The target was a co-chaperone DjlA N-terminal domain-containing protein from unclassified Bacteroidota.

Target sequence, possibly a single domain of the protein: MNFKDYYTAIGRLVYAIAKADGSIQTEESAKIFHFVISQIVNLEKDSGGTGKNALEAFNTEREFHRLKKMNATVQEAYNGFVDFLDKNKQHFDGKMKKTCLDIMEKVAMAYNGVEDPEKAIIDKVKEKINSI

Starting nanobody, numbered sequentially along the chain: QVQLQESGGGLVQPGGSLRLSCSASGSGIVVLYYGWYRQALGKQRELVANIAISGYTEYIDSVKGRFTISRDNAKNMVYLQMNSLKPEDTAVYFCNAFILFGGGGLYAEEYWGQGTQVTVSS

This is the structural model for those sequences.
Amino acid sequence: MNFKDYYTAIGRLVYAIAKADGSIQTEESAKIFHFVISQIVNLEKDSGGTGKNALEAFNTEREFHRLKKMNATVQEAYNGFVDFLDKNKQHFDGKMKKTCLDIMEKVAMAYNGVEDPEKAIIDKVKEKINSI
Amino acid sequence: QVQLQESGGGLVQPGGSLRLSCSASGSGIVVLYYGWYRQALGKQRELVANIAISGYTEYIDSVKGRFTISRDNAKNMVYLQMNSLKPEDTAVYFCNAFILFGGGGLYAEEYWGQGTQVTVSS
């Protein structure tokens, strides 16, 4: 499993949810990425790692920023996330699934998203993660 | 134990410049992110800029083009170059760091400095 690609995919997930809410604020992004980094450190700790994979965590923010600069659509970001899941499903274990779901829940709460576009993308992601 | 120490604050005229510095001390630390936050009298603390270990930076809109965040990973230092200062930049500026530890168990933790006063006044 290439953790760089996993963290990049998480950046796509975060962007899709944030974009569906309509506005991406710098301070909200910073709080979200601190949470994302904490979840990544916990995942590596649970796997007996030394922190080397956590150094790749910036790829989450790198991909988010890339998508923001491109003004990517919610669908484009979602498709990129799903493409990663489909290509890596045999390596996508329960801890990785839980990490994605926890991150999605935190991001959704940060954007106070209960509007139809954000809820729709959240439901799609949950269904996809649970199907693999 | 980690300590963050800010320096470089002071009194400056509008249009002037200041350079803030912050050192992170501690054994076996890797600083994943530095941030500069500020708190004006009677207001909530707000993010000004942050910089990841990779070099990626983000700024709030009101300081873009005027402020530059940078870091020296070998020295565990972060800097904020503040140019074209305005009275609304007056605040206590806080250094923030998100630090990875690998010692007795892998974890990451947020640390804050004590703050340094920046005053922009004619």

All structures and outcomes here were computed predictions, not laboratory measurements.

The L32F variant was predicted to bind the target better and became the template. In the binder's CDR1 loop, Leu32 had only grazed the target's Ile37 and Leu55, whereas Phe32 settled against Ile37, Ala57 and Phe58. The broader ring probably covered a hydrophobic patch that leucine could hardly reach. Nearby, binder Tyr33 met target Phe33, and binder Ile53 took over from Ser54 against target Phe58.

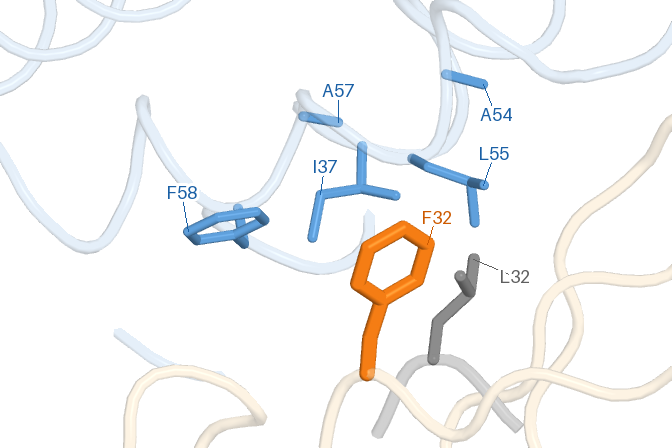
L32F with target Ile37, Leu55, Ala57 and Phe58, showing the old side chain in gray, the new one in orange and target residues in blue. In every panel, a dashed line is a polar contact in that particular model; only those that persist from model to model count as bonds in the text.

The computed binding call for F32W, N50R and Y56D together was a loss, so the template stayed. Trp32 kept the phenylalanine's partners and added target Leu55. In CDR2, Arg50 formed a salt bridge with target Glu61, while Asp56 remained against target His65. However, binder Tyr33 lost its packing on target Phe33 and Glu61, and binder Leu100 left target Val41. The bulkier newcomers may have made their contacts at the expense of better ones.

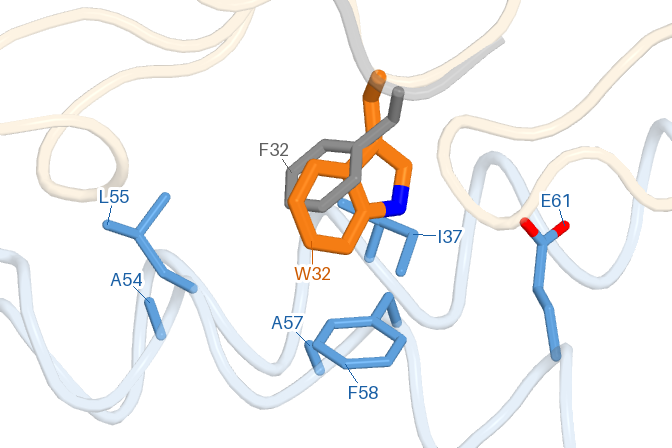
F32W with target Ile37, Leu55, Ala57, Phe58 and Glu61.

Predicted affinity following L106F turned out about the same, and leucine was retained. In CDR3, Leu106 had rested on the target's Val41, Glu44, Lys45, Thr50 and Gly51. Phenylalanine kept most of these, traded Thr50 for Ala54 and added a backbone hydrogen bond to Lys45. Either hydrophobic side chain seemed able to cover this spot.

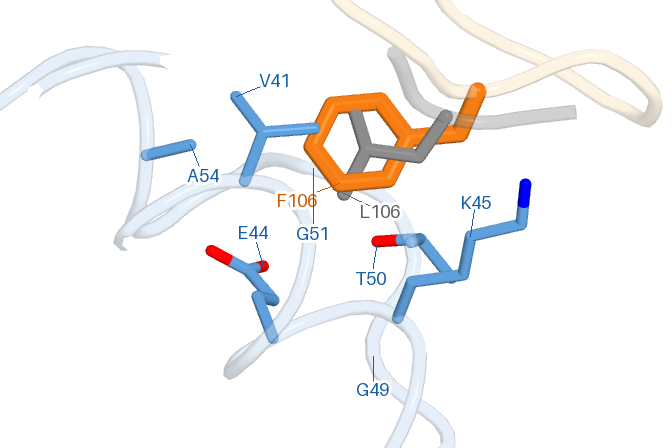
L106F with target Val41, Glu44, Lys45, Thr50, Gly51 and Ala54.

The variant combining F32Q, Y33Q and S54K was predicted to bind far worse and was dropped. In the template, Phe32 had covered target Ile37, Ala57 and Phe58, Tyr33 had leaned on target Phe33, His34 and Glu61, and Ser54 had hydrogen-bonded to that same glutamate. The variant could not be placed reliably, leaving its contacts unknown. Exchanging both CDR1 rings for flexible, polar glutamines plausibly removed much of the hydrophobic fit.

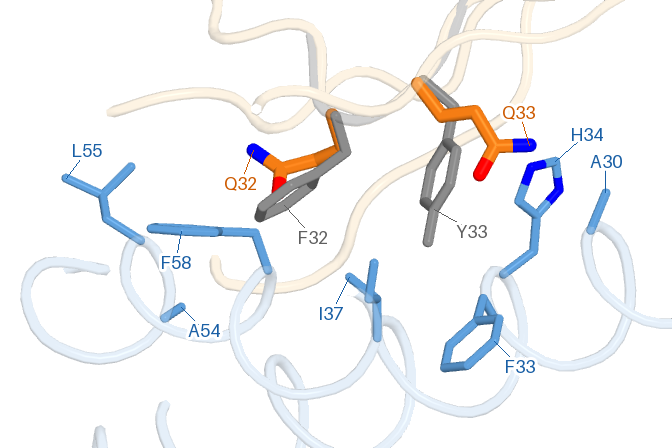
Y33Q and F32Q laid onto the template's pose, with target Phe33, His34, Ile37 and Phe58.

For F32L, Y59E and F98L, the predicted result was a large loss of binding, and none was kept. Back as leucine, binder residue 32 held only target Phe58. In CDR3, Leu98 kept target His34 but gave up Ile37, while binder residue 59 merely brushed target Thr26 before and after. Both lost phenylalanines had covered Ile37, which suggested that uncovering it was costly, although only position 32 had been tested alone.

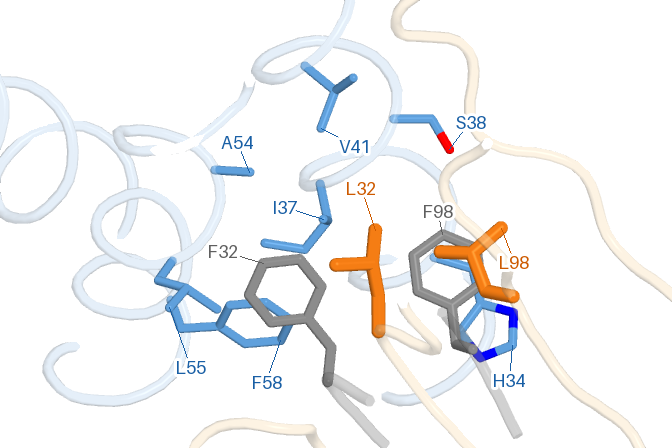
F32L and F98L with target His34, Ile37, Leu55 and Phe58.

Modelled affinity after L106E and Y107L came out far lower, leaving the template in place. Binder Leu106 had lain across target Val41, Glu44, Lys45 and the loop at Thr50 and Gly51, while its neighbor Tyr107 had only skimmed Val41. No dependable structure of the new complex emerged. A glutamate at 106 may have been hard to bury and repelled by target Glu44, but its effect was not separated from that of Y107L.

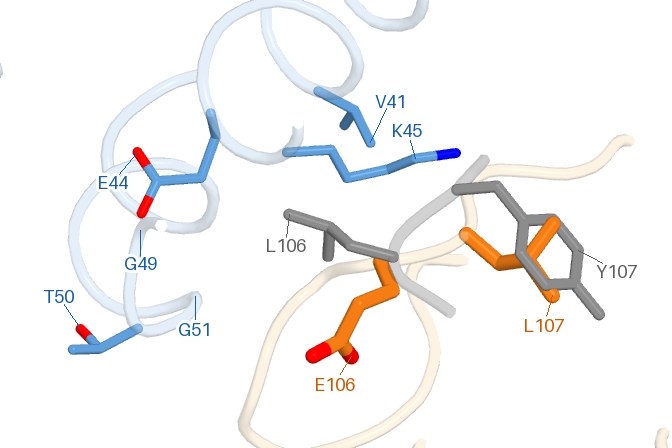
L106E and Y107L with target Val41, Glu44, Lys45, Thr50 and Gly51.

The Y33F, Y56L and G102L variant was expected to bind better, and all three replacements entered the template. Without its hydroxyl, binder residue 33 still met target Phe33, His34 and Glu61, and now reached Ile37 too. Leu56 stayed against target His65, as the tyrosine had. In CDR3, Gly102 had hardly met target Thr50, whereas Leu102 rested on Gly51. Binder Glu110 also came up against target His34. Extra nonpolar packing was a likely source of the shared gain.

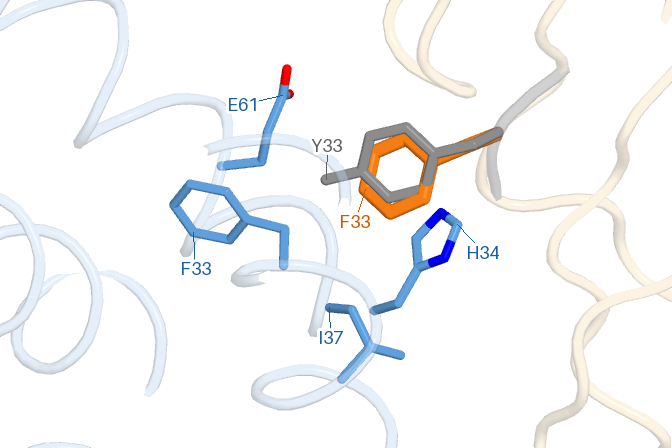
Y33F with target Phe33, His34, Ile37 and Glu61.

The binding prediction for S54H, L100N and A108V was a steep loss, and the set was discarded. Binder Ser54 had sat against target Phe58, Leu100 against target Val41 and Leu55, and Ala108 at the fringe of target Ser38 and Val41. The variant's placement was too uncertain to read. Polar asparagine may have suited the leucine's hydrophobic partners poorly, or the larger histidine and valine may have crowded their sites.

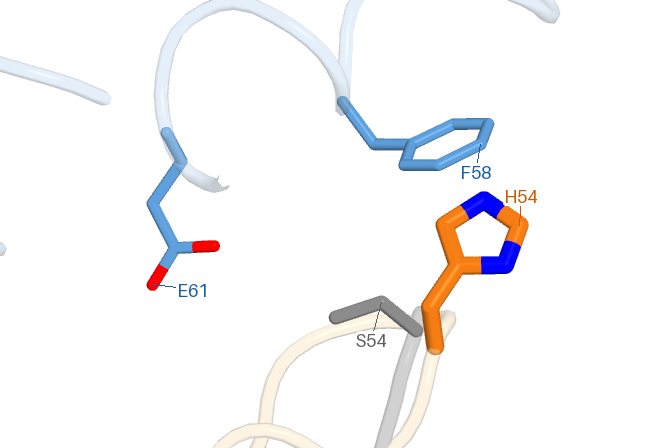
S54H laid onto the template's pose, with target Phe58 and Glu61.

Computed affinity following F33W, L100R and L106N was far lower, so the template stood. All three original side chains had been well engaged: binder Phe33 with target Phe33, His34, Ile37 and Glu61, and both CDR3 leucines with target Val41 and its surroundings. Again there was no trustworthy arrangement to inspect. Tryptophan might have been too large, while arginine and asparagine put charged or polar groups where hydrocarbon had fitted.

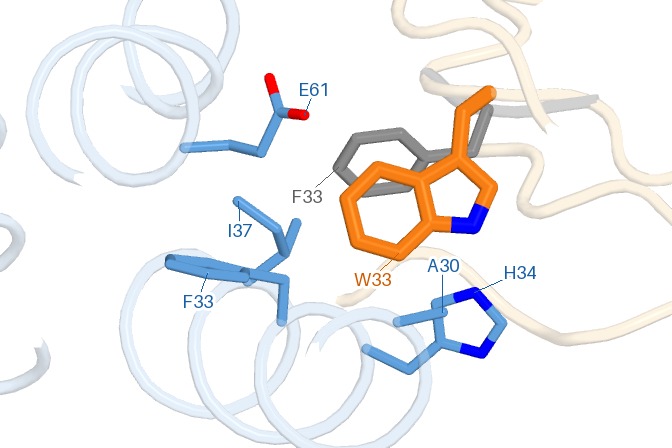
F33W laid onto the template's pose, with target Ala30, Phe33, His34, Ile37 and Glu61.

The variant with I99V, Y107R and E110Q was a keeper, predicted to bind better, and became the template. Binder residue 99 had no lasting target contact in either form, and Arg107 skimmed target Val41 just as tyrosine had. Glu110 had packed against and hydrogen-bonded to target His34, yet Gln110 scarcely reached it. The contacts did not explain this improvement.

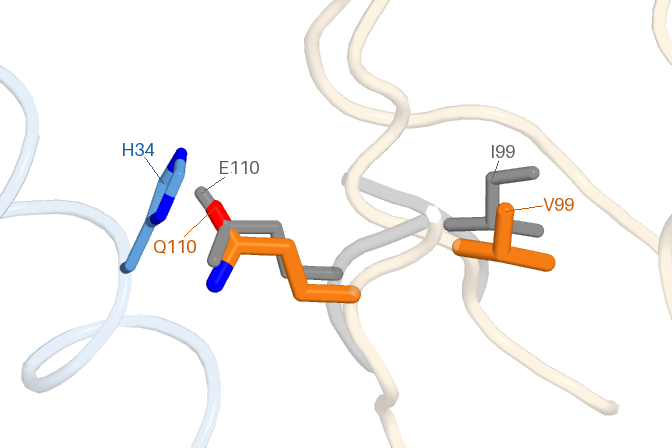
E110Q and I99V with target His34.

The modelled call for V30Y with A108F was a loss of binding, and neither was carried forward. In CDR1, Tyr30 lay on target Leu55 as valine had. Binder Phe108 pressed against target Ile37, Ser38 and Val41, where alanine had made only glancing contact, but binder Phe98 lost its hold on Ile37. The new ring may have competed for a surface that was already well served.

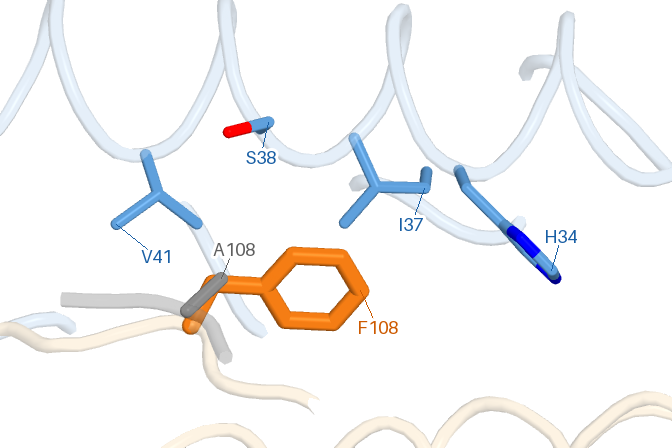
A108F with target His34, Ile37, Ser38 and Val41.

Predicted affinity after F32G, L102K and A108L fell sharply, and the template was unchanged. With no side chain, binder Gly32 lost target Ile37 and Ala57 and only grazed Phe58. Lys102 made faint contact with target Gly51 and Leu55, where leucine had packed. Leu108 reached target Ile37 and Val41, but this apparently could not make up for the hydrophobic contact lost elsewhere.

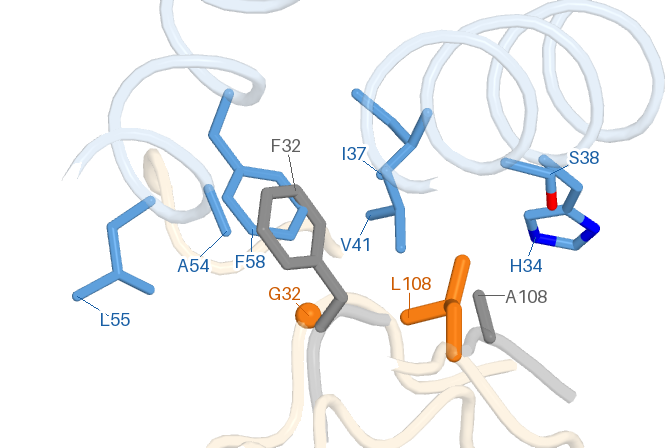
F32G and A108L with target Ile37, Val41, Leu55 and Phe58.

The Y59I variant brought no real gain or loss in predicted binding, so tyrosine stayed. Both versions of this CDR2 residue only brushed target Thr26, and a new hydrogen bond from binder Gln110 to target His34 made no evident difference. Tyr59 had bonded to Thr26 through the backbone in some earlier models, consistent with its ring contributing little.

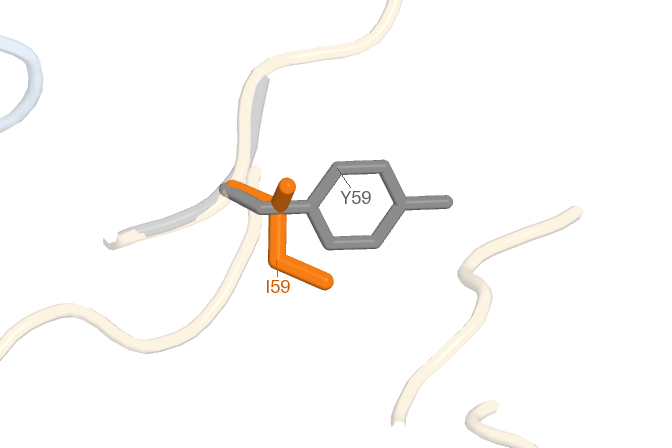
Y59I, with no target residue close enough to be drawn.

The computed verdict on F33L was a large loss of binding, and phenylalanine was retained. The binder's ring had spanned target Phe33, His34, Ile37 and Glu61, but leucine held only His34. Binder Phe32, Ser54 and Leu56 also lost their packing on target Ala57, Phe58 and Glu61, respectively. As a lone replacement, this indicated that hydrophobicity was not enough at 33. A flat ring probably both filled the site and steadied its neighbors.

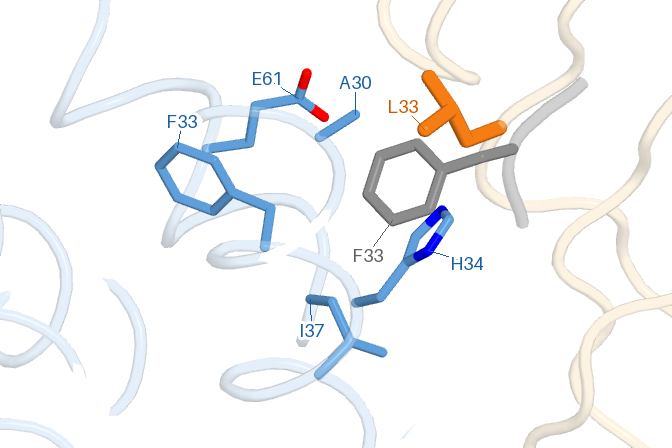
F33L with target Ala30, Phe33, His34, Ile37 and Glu61.

Expected affinity following Y34F and A52N turned out higher, and both joined the template. In CDR2, Ala52 had barely reached target Glu61, whereas Asn52 hydrogen-bonded to it, a natural pairing of an amide donor with a carboxylate. Binder residue 34 made no consistent target contact either way. Binder Phe32, Ile60 and Leu106 gained packing on target Leu55, Thr26 and Thr50, respectively. The hydrogen bond was the most visible explanation, though Y34F could have helped indirectly.

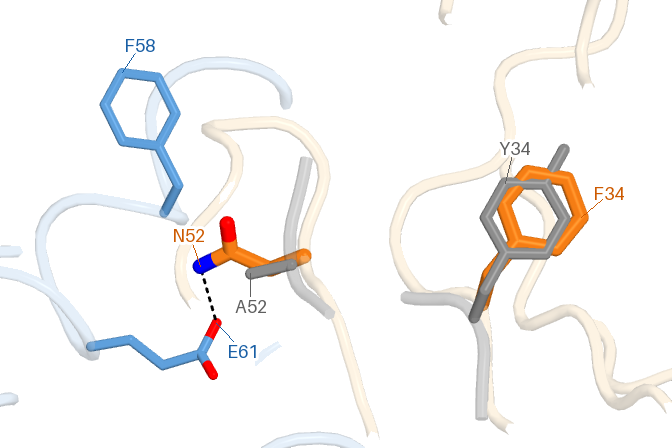
A52N and Y34F with target Phe58 and Glu61.

The F33Q, Y59G and F98W variant was predicted to bind far worse and was set aside. Binder Gln33 and Trp98 both hydrogen-bonded to target His34, but neither covered Ile37 as the phenylalanines had, and residue 33 also lost target Phe33. Gly59 gave up a backbone hydrogen bond to target Thr26, and binder Gly103 lost one to target Thr50. The new polar bonds seemed a poor trade for these contacts.

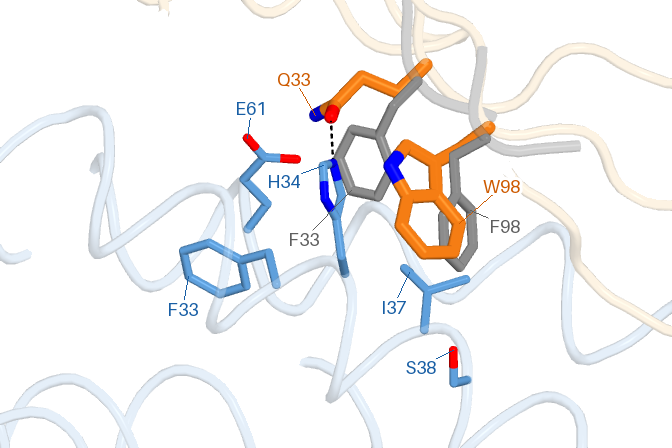
F33Q and F98W with target Phe33, His34, Ile37, Ser38 and Glu61.

The best design overall carried L32F, Y33F, Y34F, A52N, Y56L, I99V, G102L, Y107R and E110Q. It was predicted to bind far better than the starting nanobody, with a confidently modelled interface.

Final sequence: QVQLQESGGGLVQPGGSLRLSCSASGSGIVVFFFGWYRQALGKQRELVANINISGLTEYIDSVKGRFTISRDNAKNMVYLQMNSLKPEDTAVYFCNAFVLFLGGGLRAEQYWGQGTQVTVSS

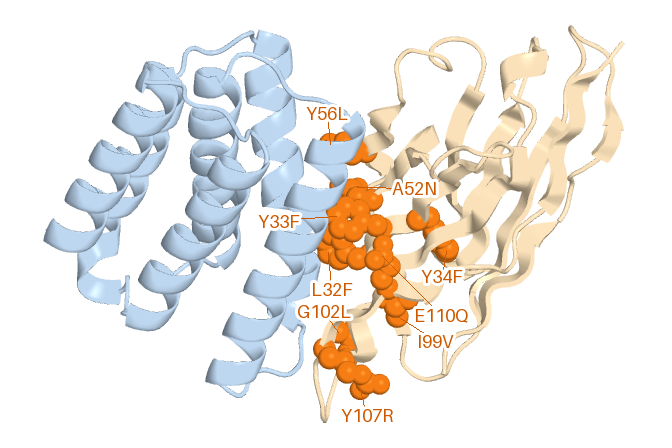
The whole final complex, with the target in pale blue, the binder in pale orange and side chains that differ from the start as orange spheres.

Above all, the predictions favored a cluster of phenylalanines around target Ile37. Binder Phe32 extended from there to target Leu55, Ala57 and Phe58, binder Phe33 to target Phe33 and His34, and binder Phe98 to that same histidine. Single replacements supported phenylalanine over leucine at 32 and 33, while the case for 98 rested on combined variants.

Around that core, the favored design used leucines at 100, 102 and 106 to cover target Val41 and the loop at Thr50 and Gly51, with phenylalanine an acceptable alternative at 106. It offered target Glu61 a compact hydrogen-bond donor in Asn52 and laid Leu56 against target Glu61 and His65, though both arrived alongside other replacements. Framework Leu47 and Ile60, never varied, met the target around Thr26.

The predictions argued against shrinking the central rings or making them polar, and against polar or charged residues in place of the CDR3 leucines. Extra bulk was no shortcut either: every variant with tryptophan at 32, 33 or 98, or a larger residue at 108, fared worse, although each carried other replacements too. New salt bridges and hydrogen bonds did not rescue variants that disturbed the core, so the favored approach was to preserve the phenylalanine packing and add contacts around it.